Refining a nanobody against cyclic pyranopterin monophosphate synthase

The target was cyclic pyranopterin monophosphate synthase from Alteromonadales: MATFSHLNAGGEANMVDVSDKAVTVREATAQGYLYTSPEVIDQISNATIAKGDVFAVARIAGIQGAKRCADLIPLCHPLALSKVDVNFAIEPENNRIKTTCFCKLNGKTGVEMEALTGVNVALLTLFDMCKAIDPGMRLEGIQVLDKKGGKTGHWKSDNESTSSHTNDKKTLGE

The starting binder was a nanobody of 113 residues: QVQLVESGGGLVQPGRSLRLSCAASGYDLRYYETAWYRQAPGKQRELVASILTEYYTNYADSVKGRFTISRDNGKNTVYLQMNSLKPEDTAVYYCNVGDGGYWGQGTQVTVSS

Predicted structure:
Amino acid sequence: MATFSHLNAGGEANMVDVSDKAVTVREATAQGYLYTSPEVIDQISNATIAKGDVFAVARIAGIQGAKRCADLIPLCHPLALSKVDVNFAIEPENNRIKTTCFCKLNGKTGVEMEALTGVNVALLTLFDMCKAIDPGMRLEGIQVLDKKGGKTGHWKSDNESTSSHTNDKKTLGE
Amino acid sequence: QVQLVESGGGLVQPGRSLRLSCAASGYDLRYYETAWYRQAPGKQRELVASILTEYYTNYADSVKGRFTISRDNGKNTVYLQMNSLKPEDTAVYYCNVGDGGYWGQGTQVTVSS
Repeated sequence: MATFSHLNAGGEANMVDVSDKAVTVREATAQGYLYTSPEVIDQISNATIAKGDVFAVARIAGIQGAKRCADLIPLCHPLALSKVDVNFAIEPENNRIKTTCFCKLNGKTGVEMEALTGVNVALLTLFDMCKAIDPGMRLEGIQVLDKKGGKTGHWKSDNESTSSHTNDKKTLGE
Repeated sequence: QVQLVESGGGLVQPGRSLRLSCAASGYDLRYYETAWYRQAPGKQRELVASILTEYYTNYADSVKGRFTISRDNGKNTVYLQMNSLKPEDTAVYYCNVGDGGYWGQGTQVTVSS
């Protein structure tokens, strides 16, 4: 029977004891969106052609955020991540930018919180970069897509297409 | 209007393999989700495979285990490796970039004995 994490038998906040867990490969991917205007999308798209990696600041911010997850989310274990990979996908038809964060380590606990934190910090950084053009942008659709390892084995989001792949369920030419 | 060029289609016998390529110019594929769609005669176009990141791909049930999508950022090209081809894989295959934003012209794949 599943119960709330980080509460002990007395219902008090508790950092889970992982002393007896096996060290295994743990991976997770999270995603989220910056919903924006056609103007921001156009400027970012043109900049990727003209200037290369316009997402560099947000990528580094997301990596740093993932690494600092335990500093922000109090009951998460501090983890030495082996890999953090932050990526961006421009979706011009939907006026949004998809952000993903992949995290990996050999360890005793999952890394989905690190992946979620990485996405959030990257999205905040994108917002900061673009806010002069569009102060009404929204950060939405933040979720875990995929996690592997530990007790849960391999878990994958069933709802991956609702926010990001609405047209992959449709026939072409409609 | 922007250049997506599919190649690698052709006529092959069942059980054989093909590798489709979609070369992009004017776009850096690192910053877009990329997908392959196909449209068989008399049918609606359907998603075959998509790649969001090197760690996250998606496949239609009918092609799982037989097809592999990949991307080479150095060549700005996305690929579809199609193994164990069947007659029902016969279709025009289209490259899509940006989750519906940009489409190639298509390449014909015909699987026939």

The site centered on the target strand from N87 to E91, with residues numbered sequentially along each chain rather than by an antibody scheme. The binder's CDR1 met target T48, F55 and I90, its CDR2 lay across target K98, T100 and F102, and its CDR3 reached target E91 and P92. All structures and outcomes came from computation, and none was measured experimentally. Each round made one swap in the parent, the best design up to that point.

Round 1 made the swap D99V in CDR3. The aspartate had formed a salt bridge with target R96 while pressing against the like-charged target E91. The swap was predicted to be beneficial. Valine still packed on E91, so relief of charge repulsion probably outweighed the lost salt bridge. This design became the parent.

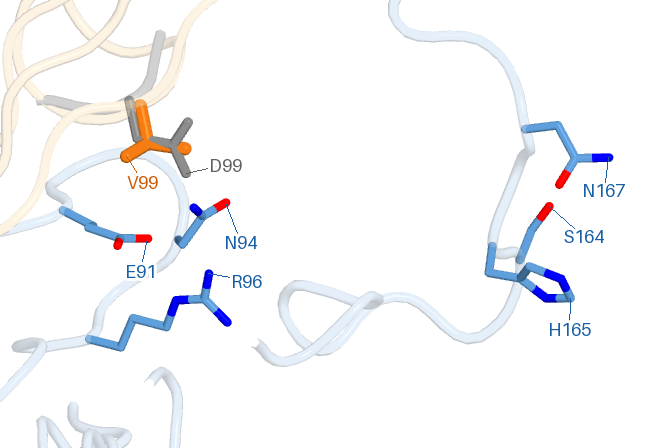
D99V is shown near target E91 and R96, with the old side chain gray, the new one orange and target residues blue. These views use one predicted model apiece and draw its polar contacts as dashes; the text follows the consensus of the predictions, so the two can differ.

Round 2 tried G100R in CDR3, where glycine had only grazed target E93. Predicted affinity was lower. Arginine formed a salt bridge with E93, but the binder shifted, its Y31 losing a hydrogen bond to target D53 and its Y102 leaving target P92. The new charge pair apparently did not repay those losses.

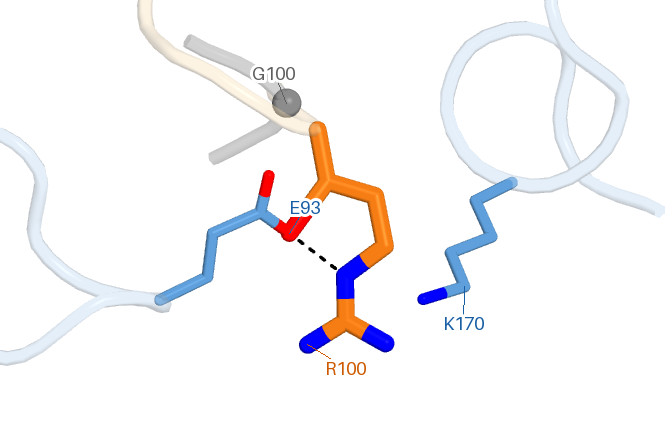
G100R is shown with target E93 and K170.

Round 3 introduced L52R in CDR2, where leucine had rested against target K98. The swap was predicted to be strongly deleterious. The variant could not be placed reliably on the target, plausibly because it brought a positive charge up against that lysine.

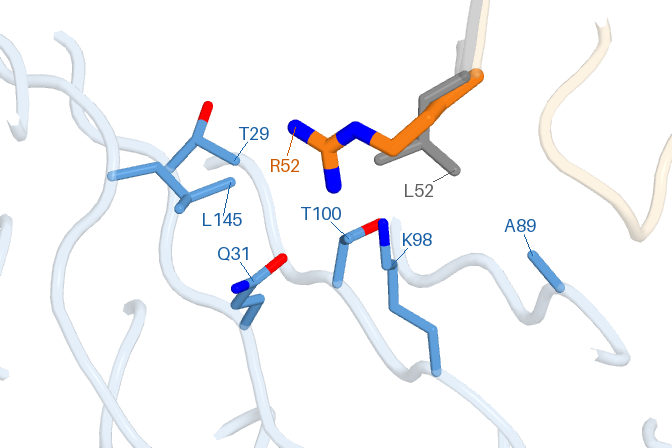
L52R is laid onto the parent's pose, near target K98 and T100.

Round 4 made Y31P in CDR1. Tyrosine had packed against target T48, F55 and I90, with a hydrogen bond to D53 and a backbone-to-backbone one to I90. The swap was predicted to weaken binding greatly. Proline kept T48, I90 and the backbone bond but lost F55 and D53, while binder Y27 gained target I49. Losing F55 or constraining the loop may have caused the decline.

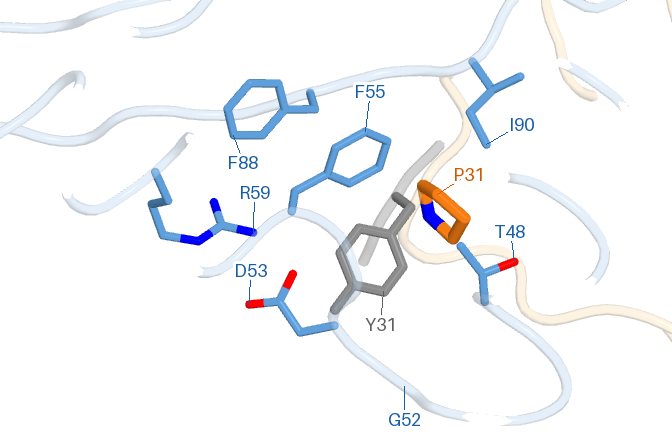
Y31P is shown with target T48, D53, F55 and I90.

Round 5 tested G98F in CDR3, where glycine had lightly brushed target I90, E91 and P92. The change was predicted to be harmful. Phenylalanine reached target E91, N94 and S164, and binder E33 and A35 gained contacts with the target's C-terminal tail. However, binder V99 and Y102 came away from target E91 and P92, suggesting that the ring displaced useful packing.

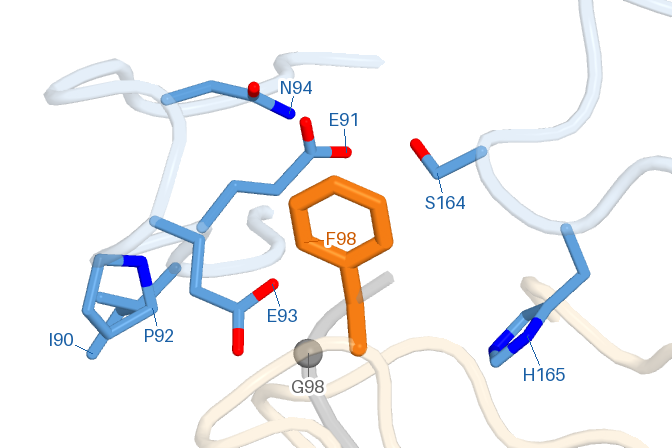
G98F is shown with target E91, P92, N94 and S164.

Round 6 made Y32Q in CDR1, replacing a ring that had lain on target I90 and P92. Predicted affinity was much lower. No dependable binding arrangement emerged, perhaps because a flexible, polar amide was a poor partner for these nonpolar residues.

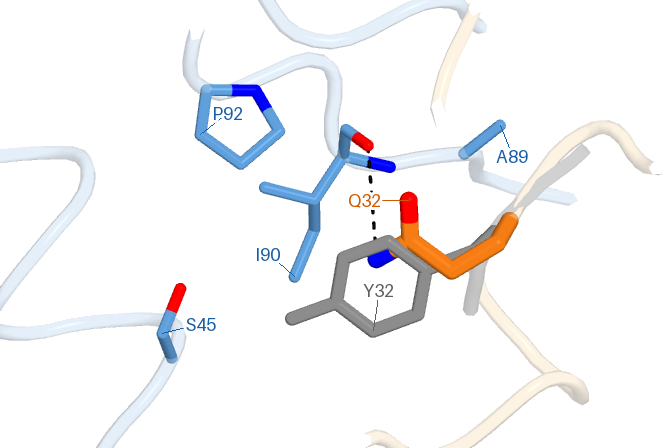
Y32Q is shown with target I90 and P92.

Round 7 tried Y32R, again replacing the tyrosine over target I90 and P92. This was predicted to be very harmful. The binder's placement was left uncertain, and a likely reason was the cost of burying a long, charged side chain on a hydrophobic patch.

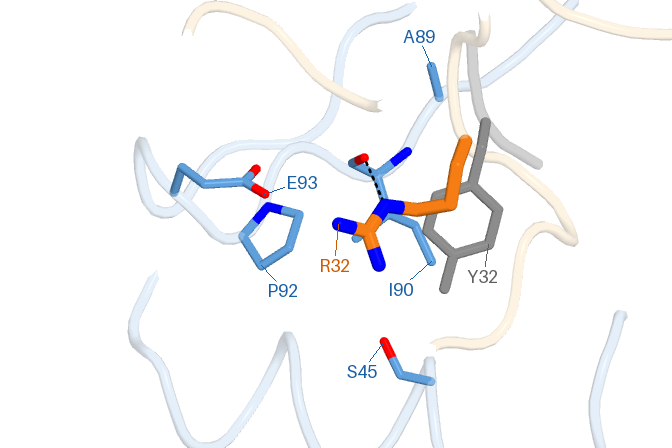
Y32R is shown with target I90, P92 and E93.

Round 8 introduced Y32W, exchanging the ring on target I90 and P92 for a larger one. The swap was predicted to weaken binding sharply. Tryptophan kept both contacts, and binder Y27 met target S45 as the complex shifted. The contacts did not explain the loss, although the larger ring may have fitted awkwardly.

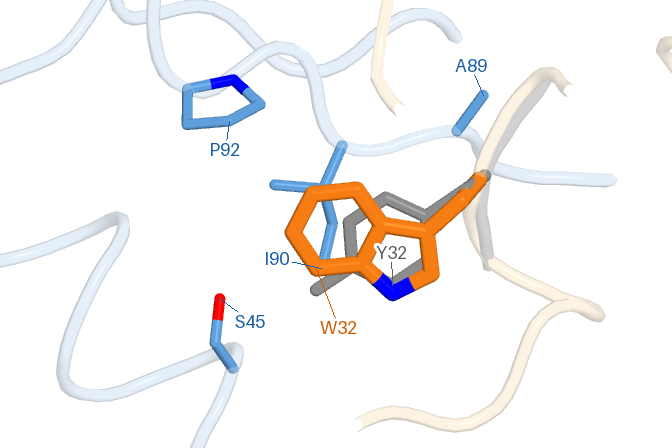
Y32W is shown with target S45, I90 and P92.

Round 9 tested G98E at the glycine that skimmed target I90, E91 and P92. It was predicted to be strongly deleterious. Glutamate packed against and hydrogen-bonded to target H165, while binder Y102 lost target P92. Added bulk probably disturbed CDR3, and a negative charge near target E91 may have compounded the problem.

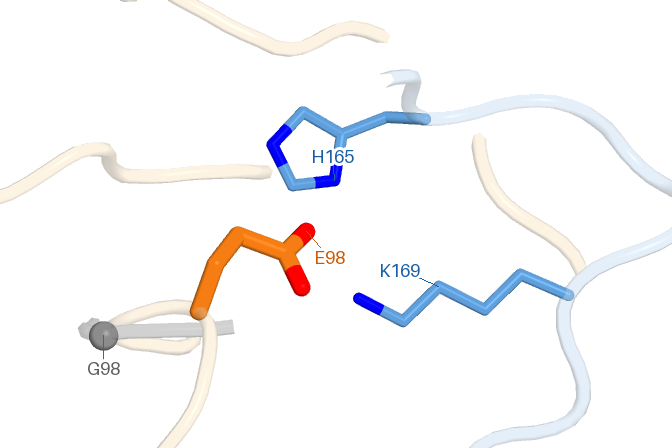
G98E is shown near target H165 and K169, with the parent laid onto the new pose.

Round 10 made Y31N at the tyrosine that touched target T48, D53, F55 and I90. The swap was predicted to be neutral, and the parent was kept. Asparagine retained only the packing on F55 and the backbone bond to I90. Set beside proline, this suggested that the ring was dispensable, provided that the F55 contact and an ordinary backbone remained.

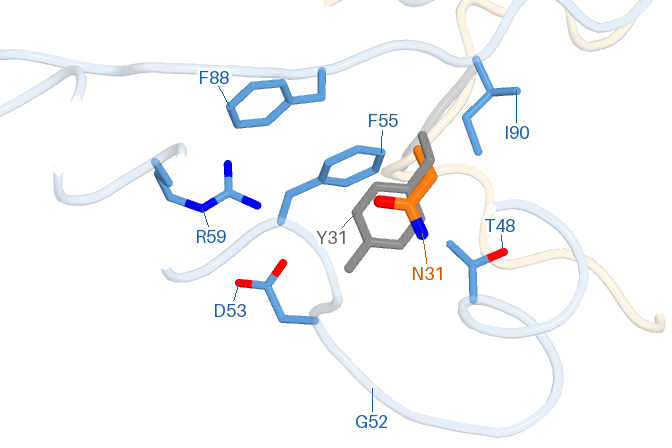
Y31N is shown with target T48, D53, F55 and I90.

Round 11 tried G98P, where glycine had made glancing contact with target I90 through P92. Predicted affinity was far lower, and the complex could not be modelled with confidence. Proline restricts the backbone, so together with phenylalanine and glutamate it implied a need for glycine's small size or flexibility.

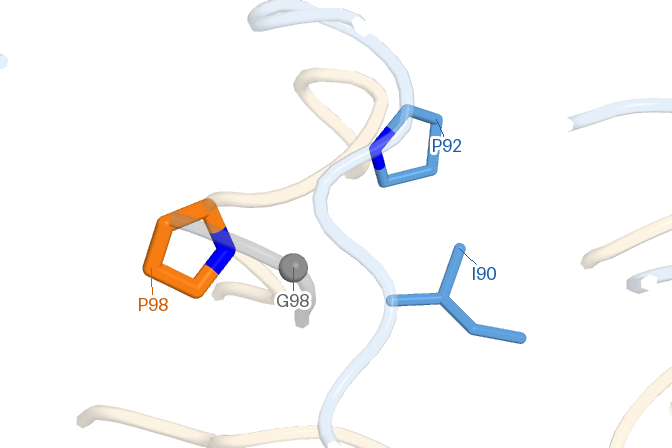
G98P is laid onto the parent's pose, beside target I90 and P92.

Round 12 introduced R30W in CDR1, where arginine had scarcely reached target F88. The swap was predicted to weaken binding. Tryptophan only brushed target R59, N87 and F88, and binder Y31 lost its hydrogen bond to target D53. The bulky ring seemed to shift the binder without finding firm packing of its own.

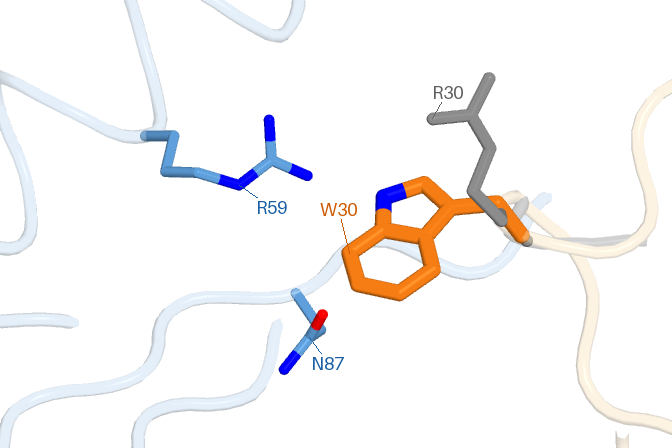
R30W is shown with target R59 and N87.

Round 13 tested N58V in CDR2, where asparagine had made marginal contact with target K156 and E160. It was predicted to be deleterious. Valine packed against target S163, but the binder adopted a different pose, so the loss was hard to assign to any one contact.

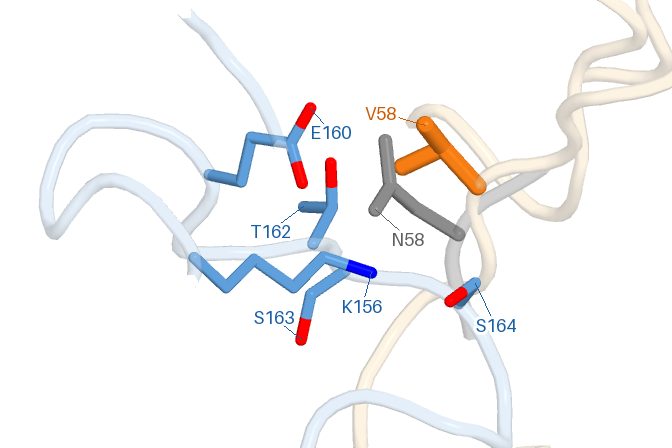
N58V is shown with target K156, E160 and S163.

Round 14 made V99I, lengthening the side chain that rested on target E91. Predicted affinity was lower. Isoleucine also packed on E91, so the contacts offered no explanation, though a shift in pose hinted that the extra carbon was not easily accommodated.

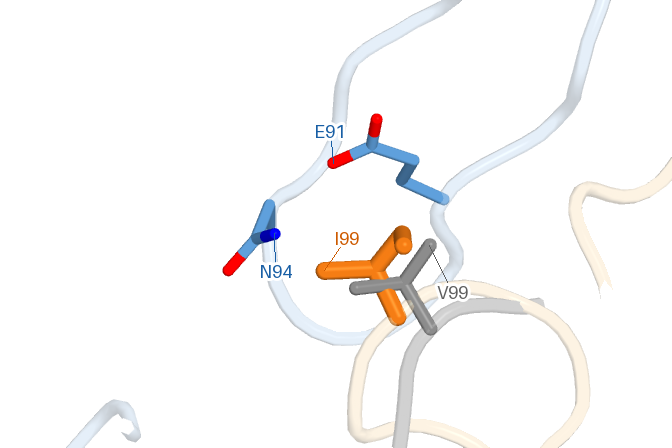
V99I is shown with target E91 and N94.

Round 15 tried E33L in CDR1. Glutamate had formed a salt bridge with target K98 while lying near the like-charged target E91. The swap was predicted to be very harmful, and no reliable pose was found. In contrast to binder position 99, the salt bridge here appeared to be worth much more than relief from repulsion.

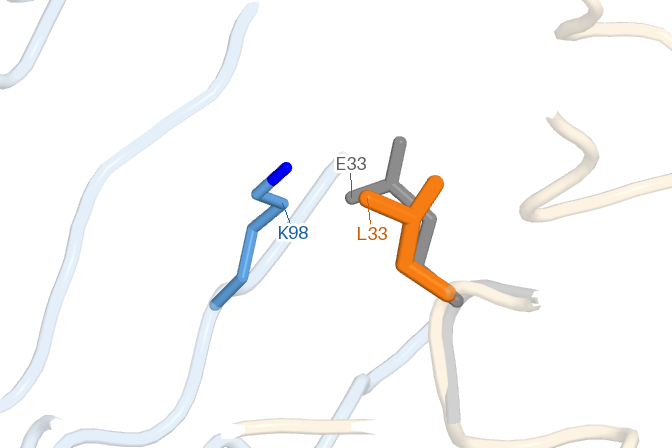
E33L is laid onto the parent's pose, beside target K98.

Round 16 introduced Y32S at the tyrosine covering target I90 and P92. It was predicted to weaken binding, though less than the other swaps there. Serine merely grazed target F88, A89 and I90. Binder Y27 gained a hydrogen bond to the backbone of target I90, and binder Y56 reached target D146 and K156, which may have partly offset the missing ring.

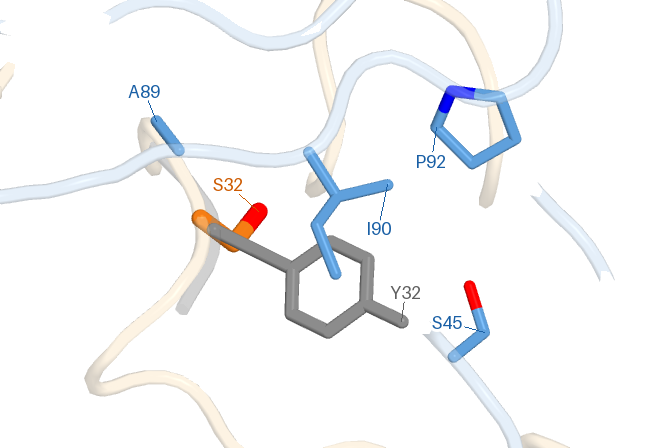
Y32S is shown with target A89, I90 and P92.

Round 17 tested Y55R in CDR2, where tyrosine had packed against target D85 and F102. The swap was predicted to strengthen binding. Arginine stayed on F102, and binder Y56 settled onto target T29 as the pose shifted. That packing may have supplied the gain. A positive charge near D85 could also have helped, but no salt bridge was seen. This design, which retained D99V, became the parent.

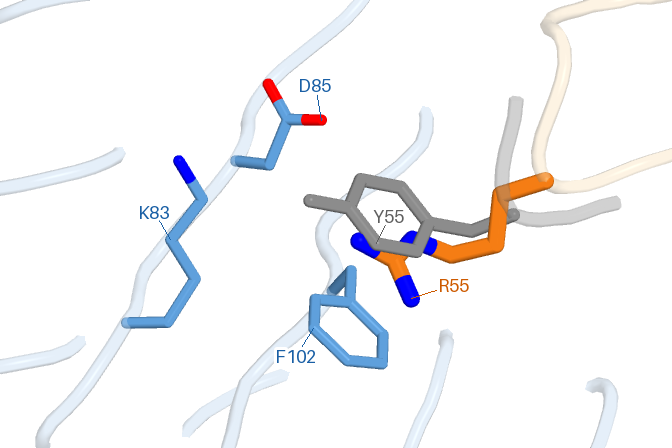
Y55R is shown with target K83, D85 and F102.

Round 18 made V99Y at the valine lying against target E91. It was predicted to be deleterious. Tyrosine packed on target E91, N94, S164 and H165 and hydrogen-bonded to the S164 backbone, while binder E33 gained bonds to target S163 and S164. As with isoleucine, extra size may have moved the binder off a better fit, and the tail contacts did not compensate.

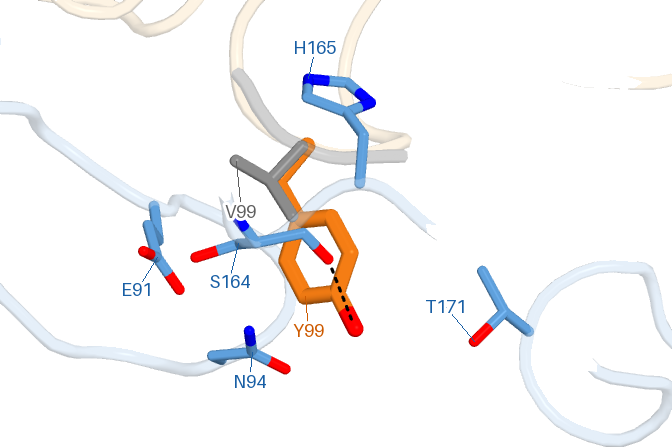
V99Y is shown with target E91, N94, S164 and H165.

The best design came from round 17, carried D99V and Y55R, and had much higher predicted affinity than the start: QVQLVESGGGLVQPGRSLRLSCAASGYDLRYYETAWYRQAPGKQRELVASILTERYTNYADSVKGRFTISRDNGKNTVYLQMNSLKPEDTAVYYCNVGVGGYWGQGTQVTVSS

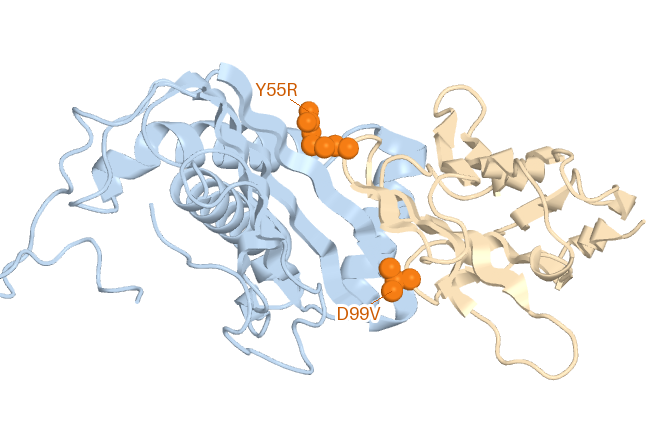
The final complex is shown with the target pale blue, the binder pale orange and the side chains from D99V and Y55R as orange spheres.

The predictions favored a binder that covered the target strand around I90 and complemented the charges beside it. In CDR1, position 32 needed tyrosine, which packed on target I90 and P92 and, in the final complex, hydrogen-bonded to target S45. Position 33 favored an acid paired with target K98. Position 31 accepted tyrosine or asparagine, each touching target F55 and bonding to the I90 backbone. In CDR2, the preferred arrangement placed leucine 52 on target K98, arginine 55 on target F102 and tyrosine 56 on target T29. CDR3 did best with glycines at 98 and 100, a small, uncharged valine at 99 against target E91, and Y102 on target P92.

The predictions disfavored proline at binder positions 31 and 98, a positive charge facing target K98, and acidic or bulky replacements in CDR3 near target E91. They also gave no reason to reach for the target's tail around S163 to H165, since every variant that gained contacts there had lower predicted affinity than its parent.